Q: The target is the Holliday junction branch migration complex subunit RuvA from Coprothermobacter.

Target sequence: MLLKVSGTLSQEDESYWFSLKTGLSIEVTRCTTRAGDGEYLFFVSFDNDIRVFVFSNKEEFGLFQVLKNVKGVGNIKASRILSLYDVQQLLNMIKAGDEHELALLPGIGERTAKRIVAELSGRLTHTRHDFDNDFMEVVNAACDLGYERNVVTELLNGSSEWRDKTLEDALRWVIRELNKKA

Starting binder: MSPERFRRQFIRLMAFLIEAFMEEIEEAREEGNDEEAEALEEKLLEVIEERTEKFKKAFKRLKEKEERRRQ

The two are predicted to dock like this:
Amino acid sequence: MLLKVSGTLSQEDESYWFSLKTGLSIEVTRCTTRAGDGEYLFFVSFDNDIRVFVFSNKEEFGLFQVLKNVKGVGNIKASRILSLYDVQQLLNMIKAGDEHELALLPGIGERTAKRIVAELSGRLTHTRHDFDNDFMEVVNAACDLGYERNVVTELLNGSSEWRDKTLEDALRWVIRELNKKA
Amino acid sequence: MSPERFRRQFIRLMAFLIEAFMEEIEEAREEGNDEEAEALEEKLLEVIEERTEKFKKAFKRLKEKEERRRQ
């Protein structure tokens, strides 16, 4: 479950903290290059430890979900990548096939960096829904209206026409397309 | 991690999340948006239930692992 939280993301010593207006704070793992006041997104892990991962937008969370599932990468390494490179920097690396900079990160190495580039490149060429904020927003909005997730996903993957539109216009396009088949 | 530390982490998390929701609920009420405030209250209850269930499962596993190590 991804939760919206408004407050302040800051660094104290070697740790990151998220503070509410009242001053109540919690230690977090930074998955964004952003800091300071604003609205952030929280993901909480209950593995061997309770960890709070913080993102500035859904695109970062989408990339986190893809990265953490790459062999040799987990939640911590994924968070490290997203704390150092914004979404545009990562996408540029993937488009260029440039795994060299990723391989310099502790614990990643060349084999894992190649896996990251291959995994993200495959998703860019086949489907963009895993780390594409626009895709996820349209799917979620259509599902909120009662359409089936699988049906909407197949429609969006089969056409790029919706990508040049605002969320509202993309949603109207989805509704129109699905009603043609009724 | 010890079961005691894990439980304290959970309590801290829940206290933080409840406070964050209460801030948003109060803001919605102040703006006169009672529908949003009620939706946030329902969401808070859902979050509490879901987080508590995840905690219970993880806590049980942690206690079982610690008991095996002591044997």
């Amino acid at each position: 479950m991804l939760l919206k939280v408004s407050g302040t993301l800051s660094q104290e010593d070697e740790s990151y903290w998220f503070s509410l207006k009242t001053g109540l704070s919690i230690e977090v793992t930074r998955c964004t290059t952003r800091a300071g006041d604003g609205e952030y997104l929280f993901f909480v892990s209950f593995d061997n430890d309770i960890r709070v991962f913080v993102f500035s937008n859904k695109e970062e969370f989408g990339l986190f979900q893809v990265l953490k599932n790459v062999k040799g990468v987990g939640n911590i390494k994924a968070s490290r990548i997203l704390s150092l490179y914004d979404v545009q920097q990562l996408l540029n690396m993937i488009k260029a096939g440039d795994e060299h900079e990723l391989a310099l990160l502790p614990g990643i190495g060349e084999r894992t960096a190649k896996r990251i580039v291959a995994e993200l490149s495959g998703r860019l060429t086949h489907t963009r829904h895993d780390f594409d904020n626009d895709f996820m927003e349209v799917v979620n909005a259509a599902c909120d209206l009662g359409y089936e997730r699988n049906v909407v996903t197949e429609l969006l993957n089969g056409s790029s026409e919706w990508r040049d539109k605002t969320l509202e216009d993309a949603l109207r396009w989805v509704i129109r397309e699905l009603n043609k088949k009724a | 991690m010890s079961p005691e530390r894990f439980r304290r982490q959970f309590i801290r998390l829940m206290a933080f999340l409840i406070e964050a929701f209460m801030e948003e609920i109060e803001e919605a009420r102040e703006e006169g948006n009672d529908e949003e405030a009620e939706a946030l209250e329902e969401k808070l209850l859902e979050v509490i239930e879901e987080r508590t269930e995840k905690f219970k499962k993880a806590f049980k596993r942690l206690k079982e692992k610690e008991e095996r190590r002591r044997q």

A: All structures and binding effects here are computed predictions, not experimental measurements.

Q: Hypothetically, would A20K make this binder worse at binding the target or better?

A: Worse, by prediction. A20, in the binder's first helix, rests against target L20. Lysine keeps that contact, reaches target V5 and hydrogen bonds to the backbone of target K4. Binder E19 gains a hydrogen bond to target T22, but binder E23 loses its hold on target K21. A charge may be poorly suited beside these hydrophobic side chains. The starting design remains the template.

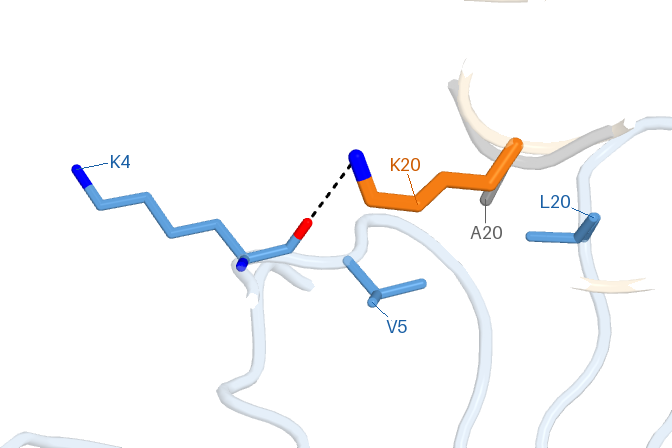
A20K beside target K4, V5 and L20, with the old side chain gray, the new one orange and target residues blue. Each close-up shows one of several predicted models, with close polar atoms joined by dashes; the text counts only contacts that most of the models share.

Q: I'm thinking about F6Y/F10L for the binder. Worth it?

A: Probably not; binding is predicted to fall sharply. Both phenylalanines sit in the first helix, F6 against target D49 and I50, and F10 against target F46 and I50. The variant cannot be placed reliably on the target, so its contacts are unknown. Leucine may cover that hydrophobic patch less well than a ring, but this step cannot separate the mutations. Neither is kept.

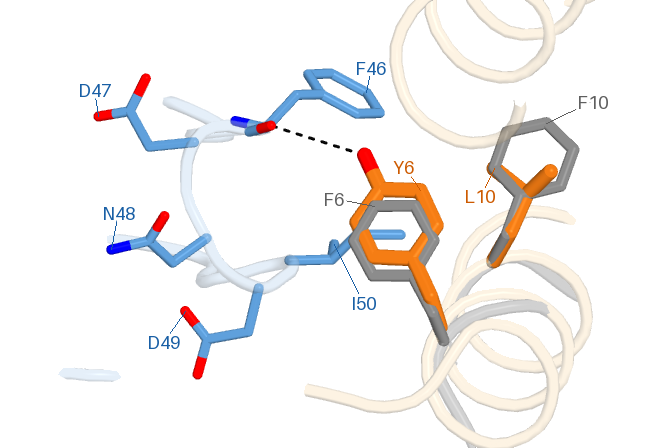
F6Y/F10L with target F46, D47, N48, D49 and I50.

Q: I only have budget for variants that improve binding. Does F6Y/E23I qualify?

A: It qualifies; predicted binding goes up. Y6 retains the contacts with target D49 and I50, adds N48, and hydrogen bonds to the backbone of target F46 and D47, as phenylalanine's side chain cannot. Further along the helix, I23 gives up glutamate's hydrogen bond to the target K21 backbone but lies against target L20, K21 and T22. Binder E19 also bonds to target T22.

Either the hydroxyl or the added hydrophobic surface could be responsible. Since tyrosine is accommodated here, F10L becomes the likelier cause of the previous loss. F6Y/E23I is the new template.

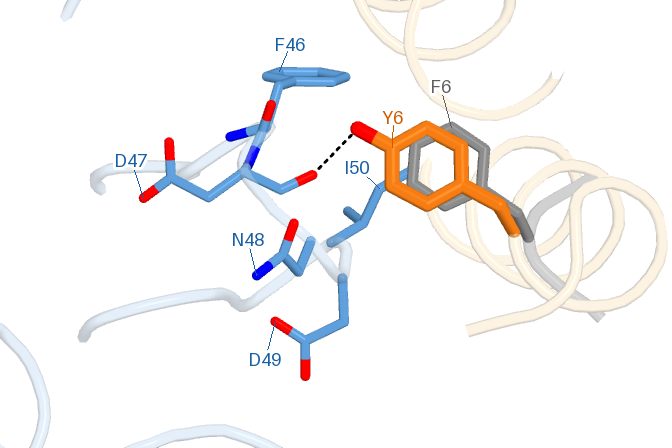
F6Y with target F46, D47, N48, D49 and I50.

Q: Does M1H/I23P weaken binding?

A: Yes, severely, in the prediction. Binder M1, in the loop before the first helix, leans on target D49, whereas histidine only grazes N48 and D49. P23 just brushes target T22, losing L20 and K21, and the salt bridge from binder E27 to target K21 disappears. Proline lacks the backbone hydrogen a helix needs and may distort this stretch, though M1H could contribute. The template stands.

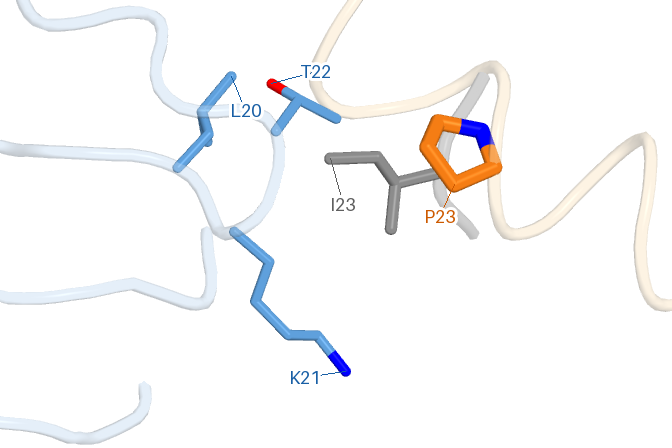
I23P with target L20, K21 and T22.

Q: How's binding affected by E19Q?

A: It isn't, really, according to the model. E19, on the binder's first helix, touches target L20, T22 and L24 and hydrogen bonds to T22. The similarly shaped glutamine keeps the packing without the bond, suggesting that neither the bond nor the charge matters much. The template keeps E19.

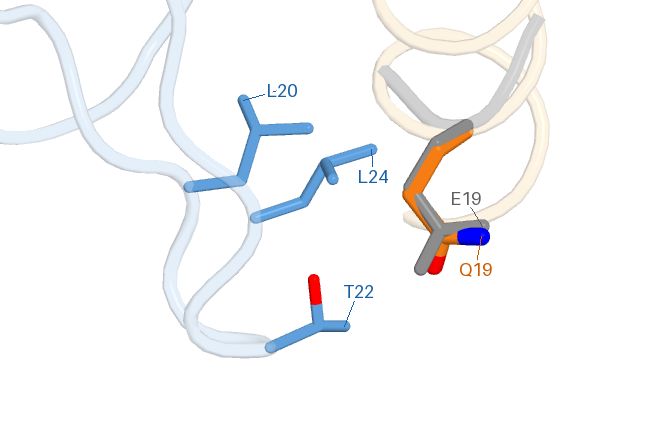
E19Q with target L20, T22 and L24.

Q: Does F16K/E27D render the binder less effective at binding the target?

A: Yes, it is predicted to be far less effective. F16, midway along the first helix, nestles among target F18, L20, L24, S25, I26 and F42, while binder E27 pairs with target K21. No dependable bound structure emerges for the variant. Burying lysine in such an oily site is probably costly, and the shorter aspartate may not reach K21, but their shares are unknown. Both are dropped.

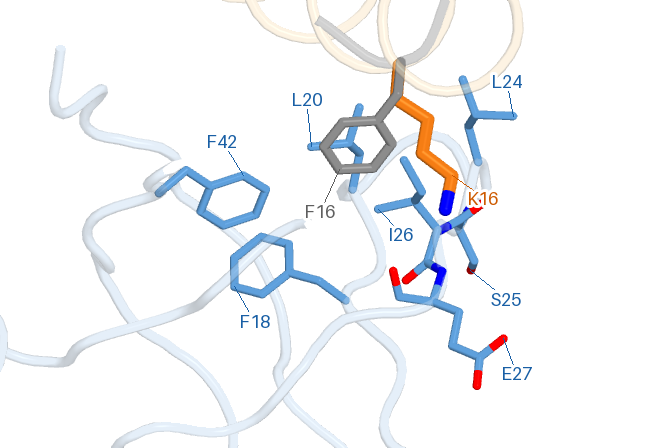
F16K, laid onto the earlier design's pose, with target F18, L20, L24, S25, I26, E27 and F42.

Q: Would R61K, hypothetically, make binding worse or better?

A: Neither, as modelled. R61, in the binder's second helix, only skims target N48, and lysine makes no lasting contact. Binder Y6 loses its hydrogen bond to the target D47 backbone without apparent cost. Position 61 seems peripheral, and the template is unchanged.

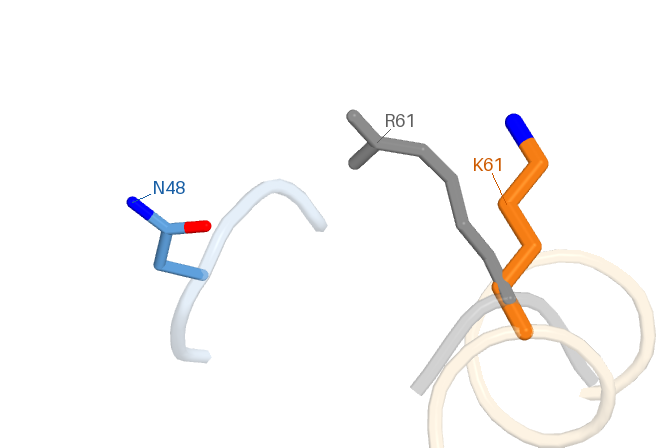
R61K near target N48.

Q: Is F16W worth making?

A: Probably not; a drop in binding is predicted. Tryptophan touches everything phenylalanine does, target F18, L20, L24, S25, I26 and F42, and reaches V5 too. The contacts alone don't explain the loss. Perhaps the larger ring fits awkwardly, or its polar NH lacks a partner. F16 stays.

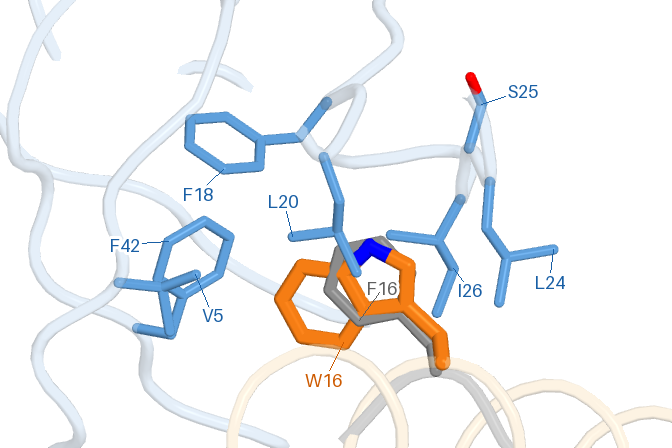
F16W among target V5, F18, L20, L24, S25, I26 and F42.

Q: If my budget covers only improved binders, does R51H qualify?

A: It does; computed binding rises. In the template, R51 on the second helix lies against target F46 and hydrogen bonds to the backbone of target M1. Histidine gives up that bond, keeps F46 and adds target V44. Binder F55 also settles against target F46, while binder Y6 loses its bond to that residue's backbone and binder E19 packs less against target T22. A compact, mostly neutral side chain may suit this hydrophobic surface better than a long, charged one. R51H joins the template.

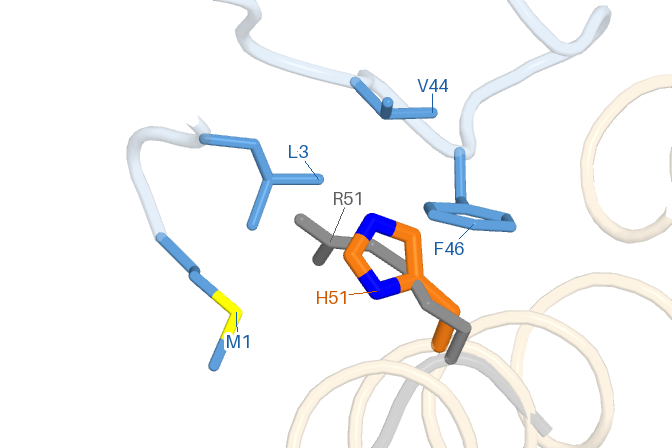
R51H with target M1, L3, V44 and F46.

Q: Does A20Y/I23S weaken binding?

A: No, predicted binding looks unaffected. Y20 keeps target L20, extends to V5 and S6, and hydrogen bonds to the S6 backbone. S23 loses isoleucine's packing and only brushes target K21 and T22, while binder E19 regains its packing on T22. A gain at one position may offset a loss at the other, or both may be neutral. Room for tyrosine suggests that size alone was not lysine's problem at position 20. The template retains A20 and I23.

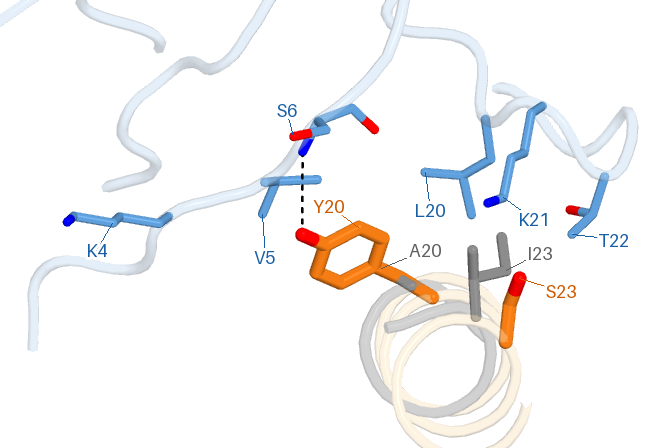
A20Y/I23S with target K4, V5, S6, L20, K21 and T22.

Q: What does E50R/F55Y do to binding?

A: Very little, by prediction. Both sit in the second helix. Position 50 touches target M1 with either charge, so the side chain's carbon stem may be what counts. Y55 meets target F46 as phenylalanine does, with no new hydrogen bond from its hydroxyl. Neither is carried forward.

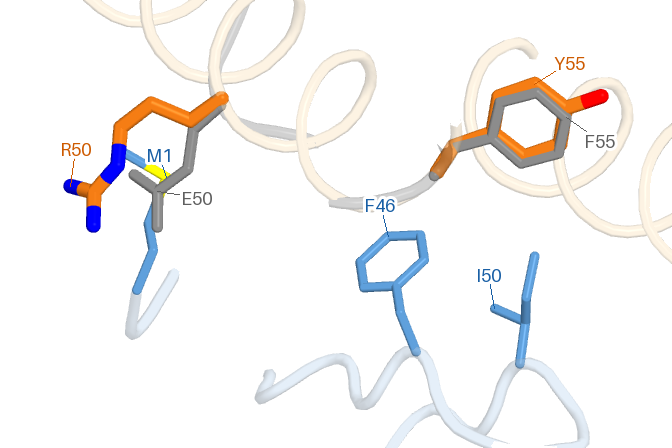
E50R/F55Y with target M1, F46 and I50.

Q: Does K43R make the binder less effective?

A: No; it is expected to be equally effective. K43, in the second helix, has only glancing contact with target M1. Arginine lies more fully against it and hydrogen bonds to the target L2 backbone. A bond at the target's chain end may gain little over bonding to water. The template keeps K43.

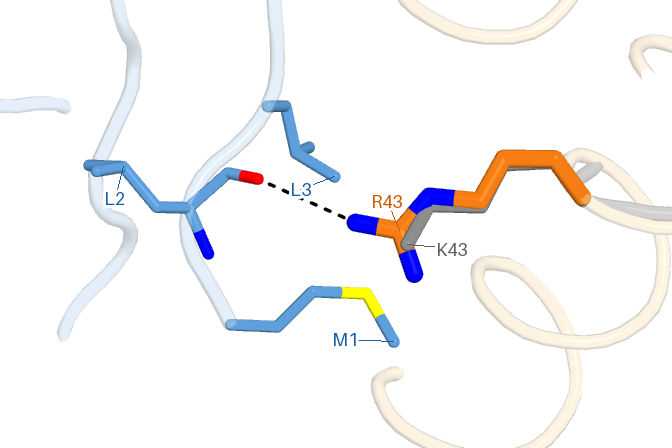
K43R with target M1, L2 and L3.

Q: Suppose the binder carries K54Q. Worse or better?

A: Neither better nor worse in the model. Lysine and glutamine both rest on target F46 from the second helix, and binder E46 picks up a contact with target M1. The positive charge appears dispensable, perhaps because either stem can cover the ring. K54 remains in the template.

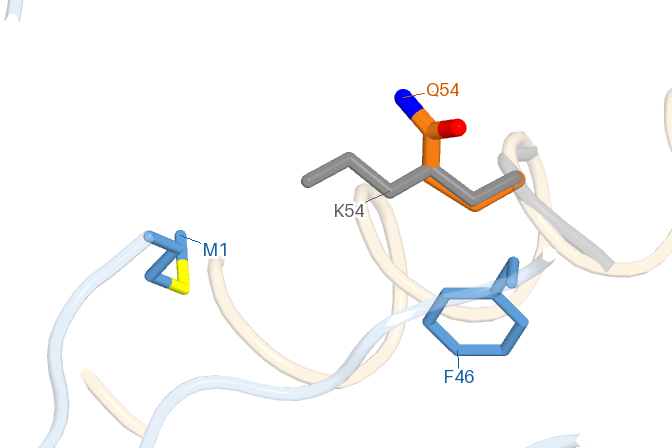
K54Q with target M1 and F46.

Q: How about E24D? Worth it?

A: Not for binding; no change is expected. E24, on the binder's first helix, hardly reaches target S6, and the shorter aspartate has no steady partner. There seems to be little to lose here, and the template stays the same.

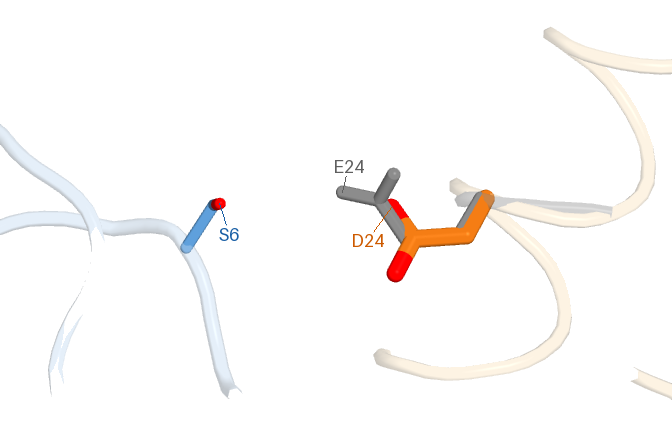
E24D near target S6.

Q: I can only pay for gains in binding. Does H51N make the cut?

A: It doesn't; predicted binding is flat. Asparagine keeps target F46 but loses V44. That refines the reading of R51H: neither the ring nor the V44 contact seems essential, so the benefit may come from replacing arginine with something smaller and uncharged. H51 stays.

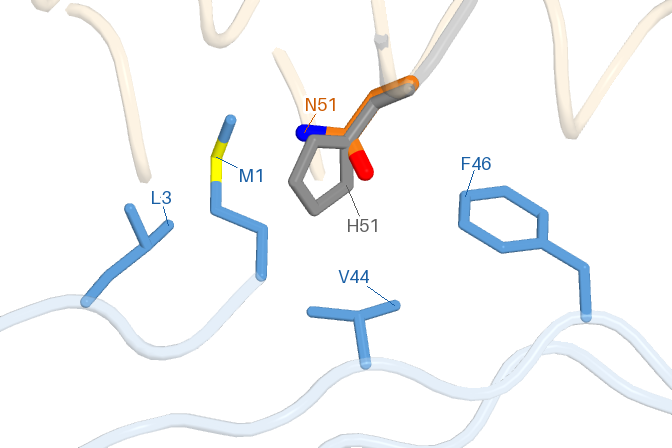
H51N with target M1, L3, V44 and F46.

Q: Is binding weakened by F10R/E27Q?

A: Yes, and the predicted loss is large. R10 leaves target F46 and scarcely touches I50, while neutral Q27 loses the salt bridge to target K21. Binder Y6 shifts its backbone hydrogen bond from target D47 to F46 and leaves N48. Binder H51 slips off target V44, and binder L13 gains target V52. Uncovering a hydrophobic patch and removing a charge pair could each hurt, and this step doesn't distinguish them. The template is retained.

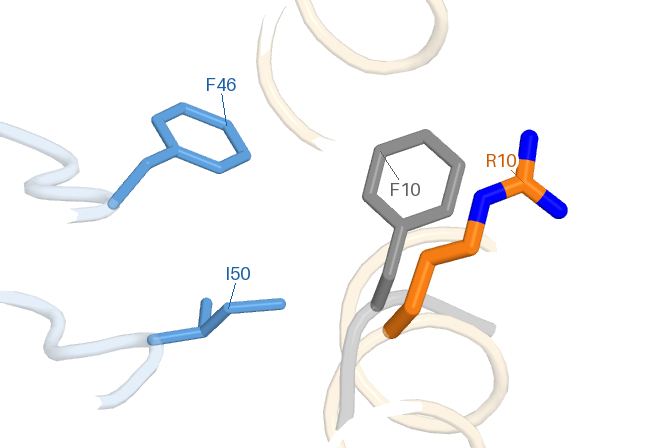
F10R with target F46 and I50.

Q: How does A58P affect binding?

A: It doesn't appreciably, in the prediction. Alanine and proline both touch target F46, and binder Y6 regains its bond to that residue's backbone. Proline often disrupts helices, but this site late in the second helix may tolerate a bend; the contacts don't settle why. The template keeps A58.

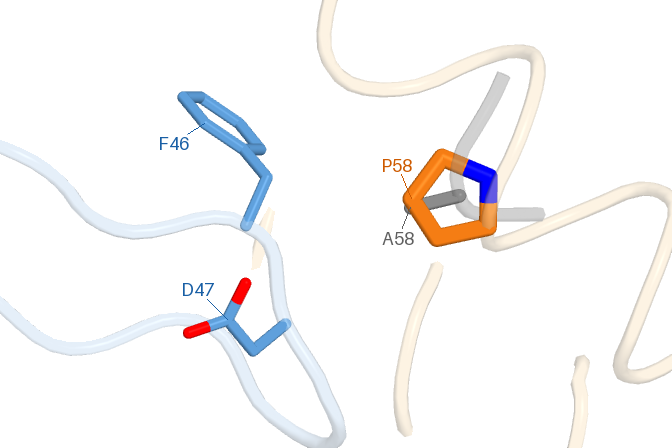
A58P with target F46 and D47.

Q: Which design is best overall?

A: The one carrying F6Y/E23I/R51H. It is predicted to bind far better than the starting design, with a confidently modelled interface.

Final binder: MSPERYRRQFIRLMAFLIEAFMIEIEEAREEGNDEEAEALEEKLLEVIEEHTEKFKKAFKRLKEKEERRRQ

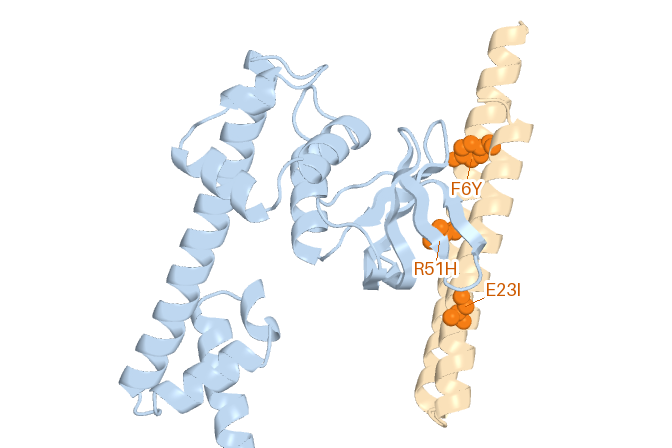
The final complex, with the target pale blue, the binder pale orange and the side chains that differ from the start as orange spheres.

Q: What does this target want from a binder?

A: The predictions favor a well-fitted hydrophobic face on the target's strands, with polar contacts to the neighboring loops. On the first helix, F16 fills the site around target F18, L20, I26 and F42, where it is preferred to tryptophan. Binder F10 covers target F46 and I50, while binder L13 and L17, never varied, meet target V44 and L3.

Toward the loops, the favored pairing is tyrosine at binder position 6, beside target D47 to I50, and isoleucine at 23, against target L20 to T22. Binder E27 supplies a salt bridge to target K21. On the second helix, position 51 favors a compact, largely neutral side chain such as histidine or asparagine, surrounding target F46 together with binder K54, F55 and A58.

The predictions argue against lysine at binder position 20 and tryptophan at 16. They also warn against lysine at 16, proline at 23 and replacing F10 or E27, although that evidence comes only from paired mutations. The substitutions tried at 19, 24, 43, 50, 54, 55, 58 and 61 leave predicted binding about level, and an extra contact or hydrogen bond is no guarantee of a gain.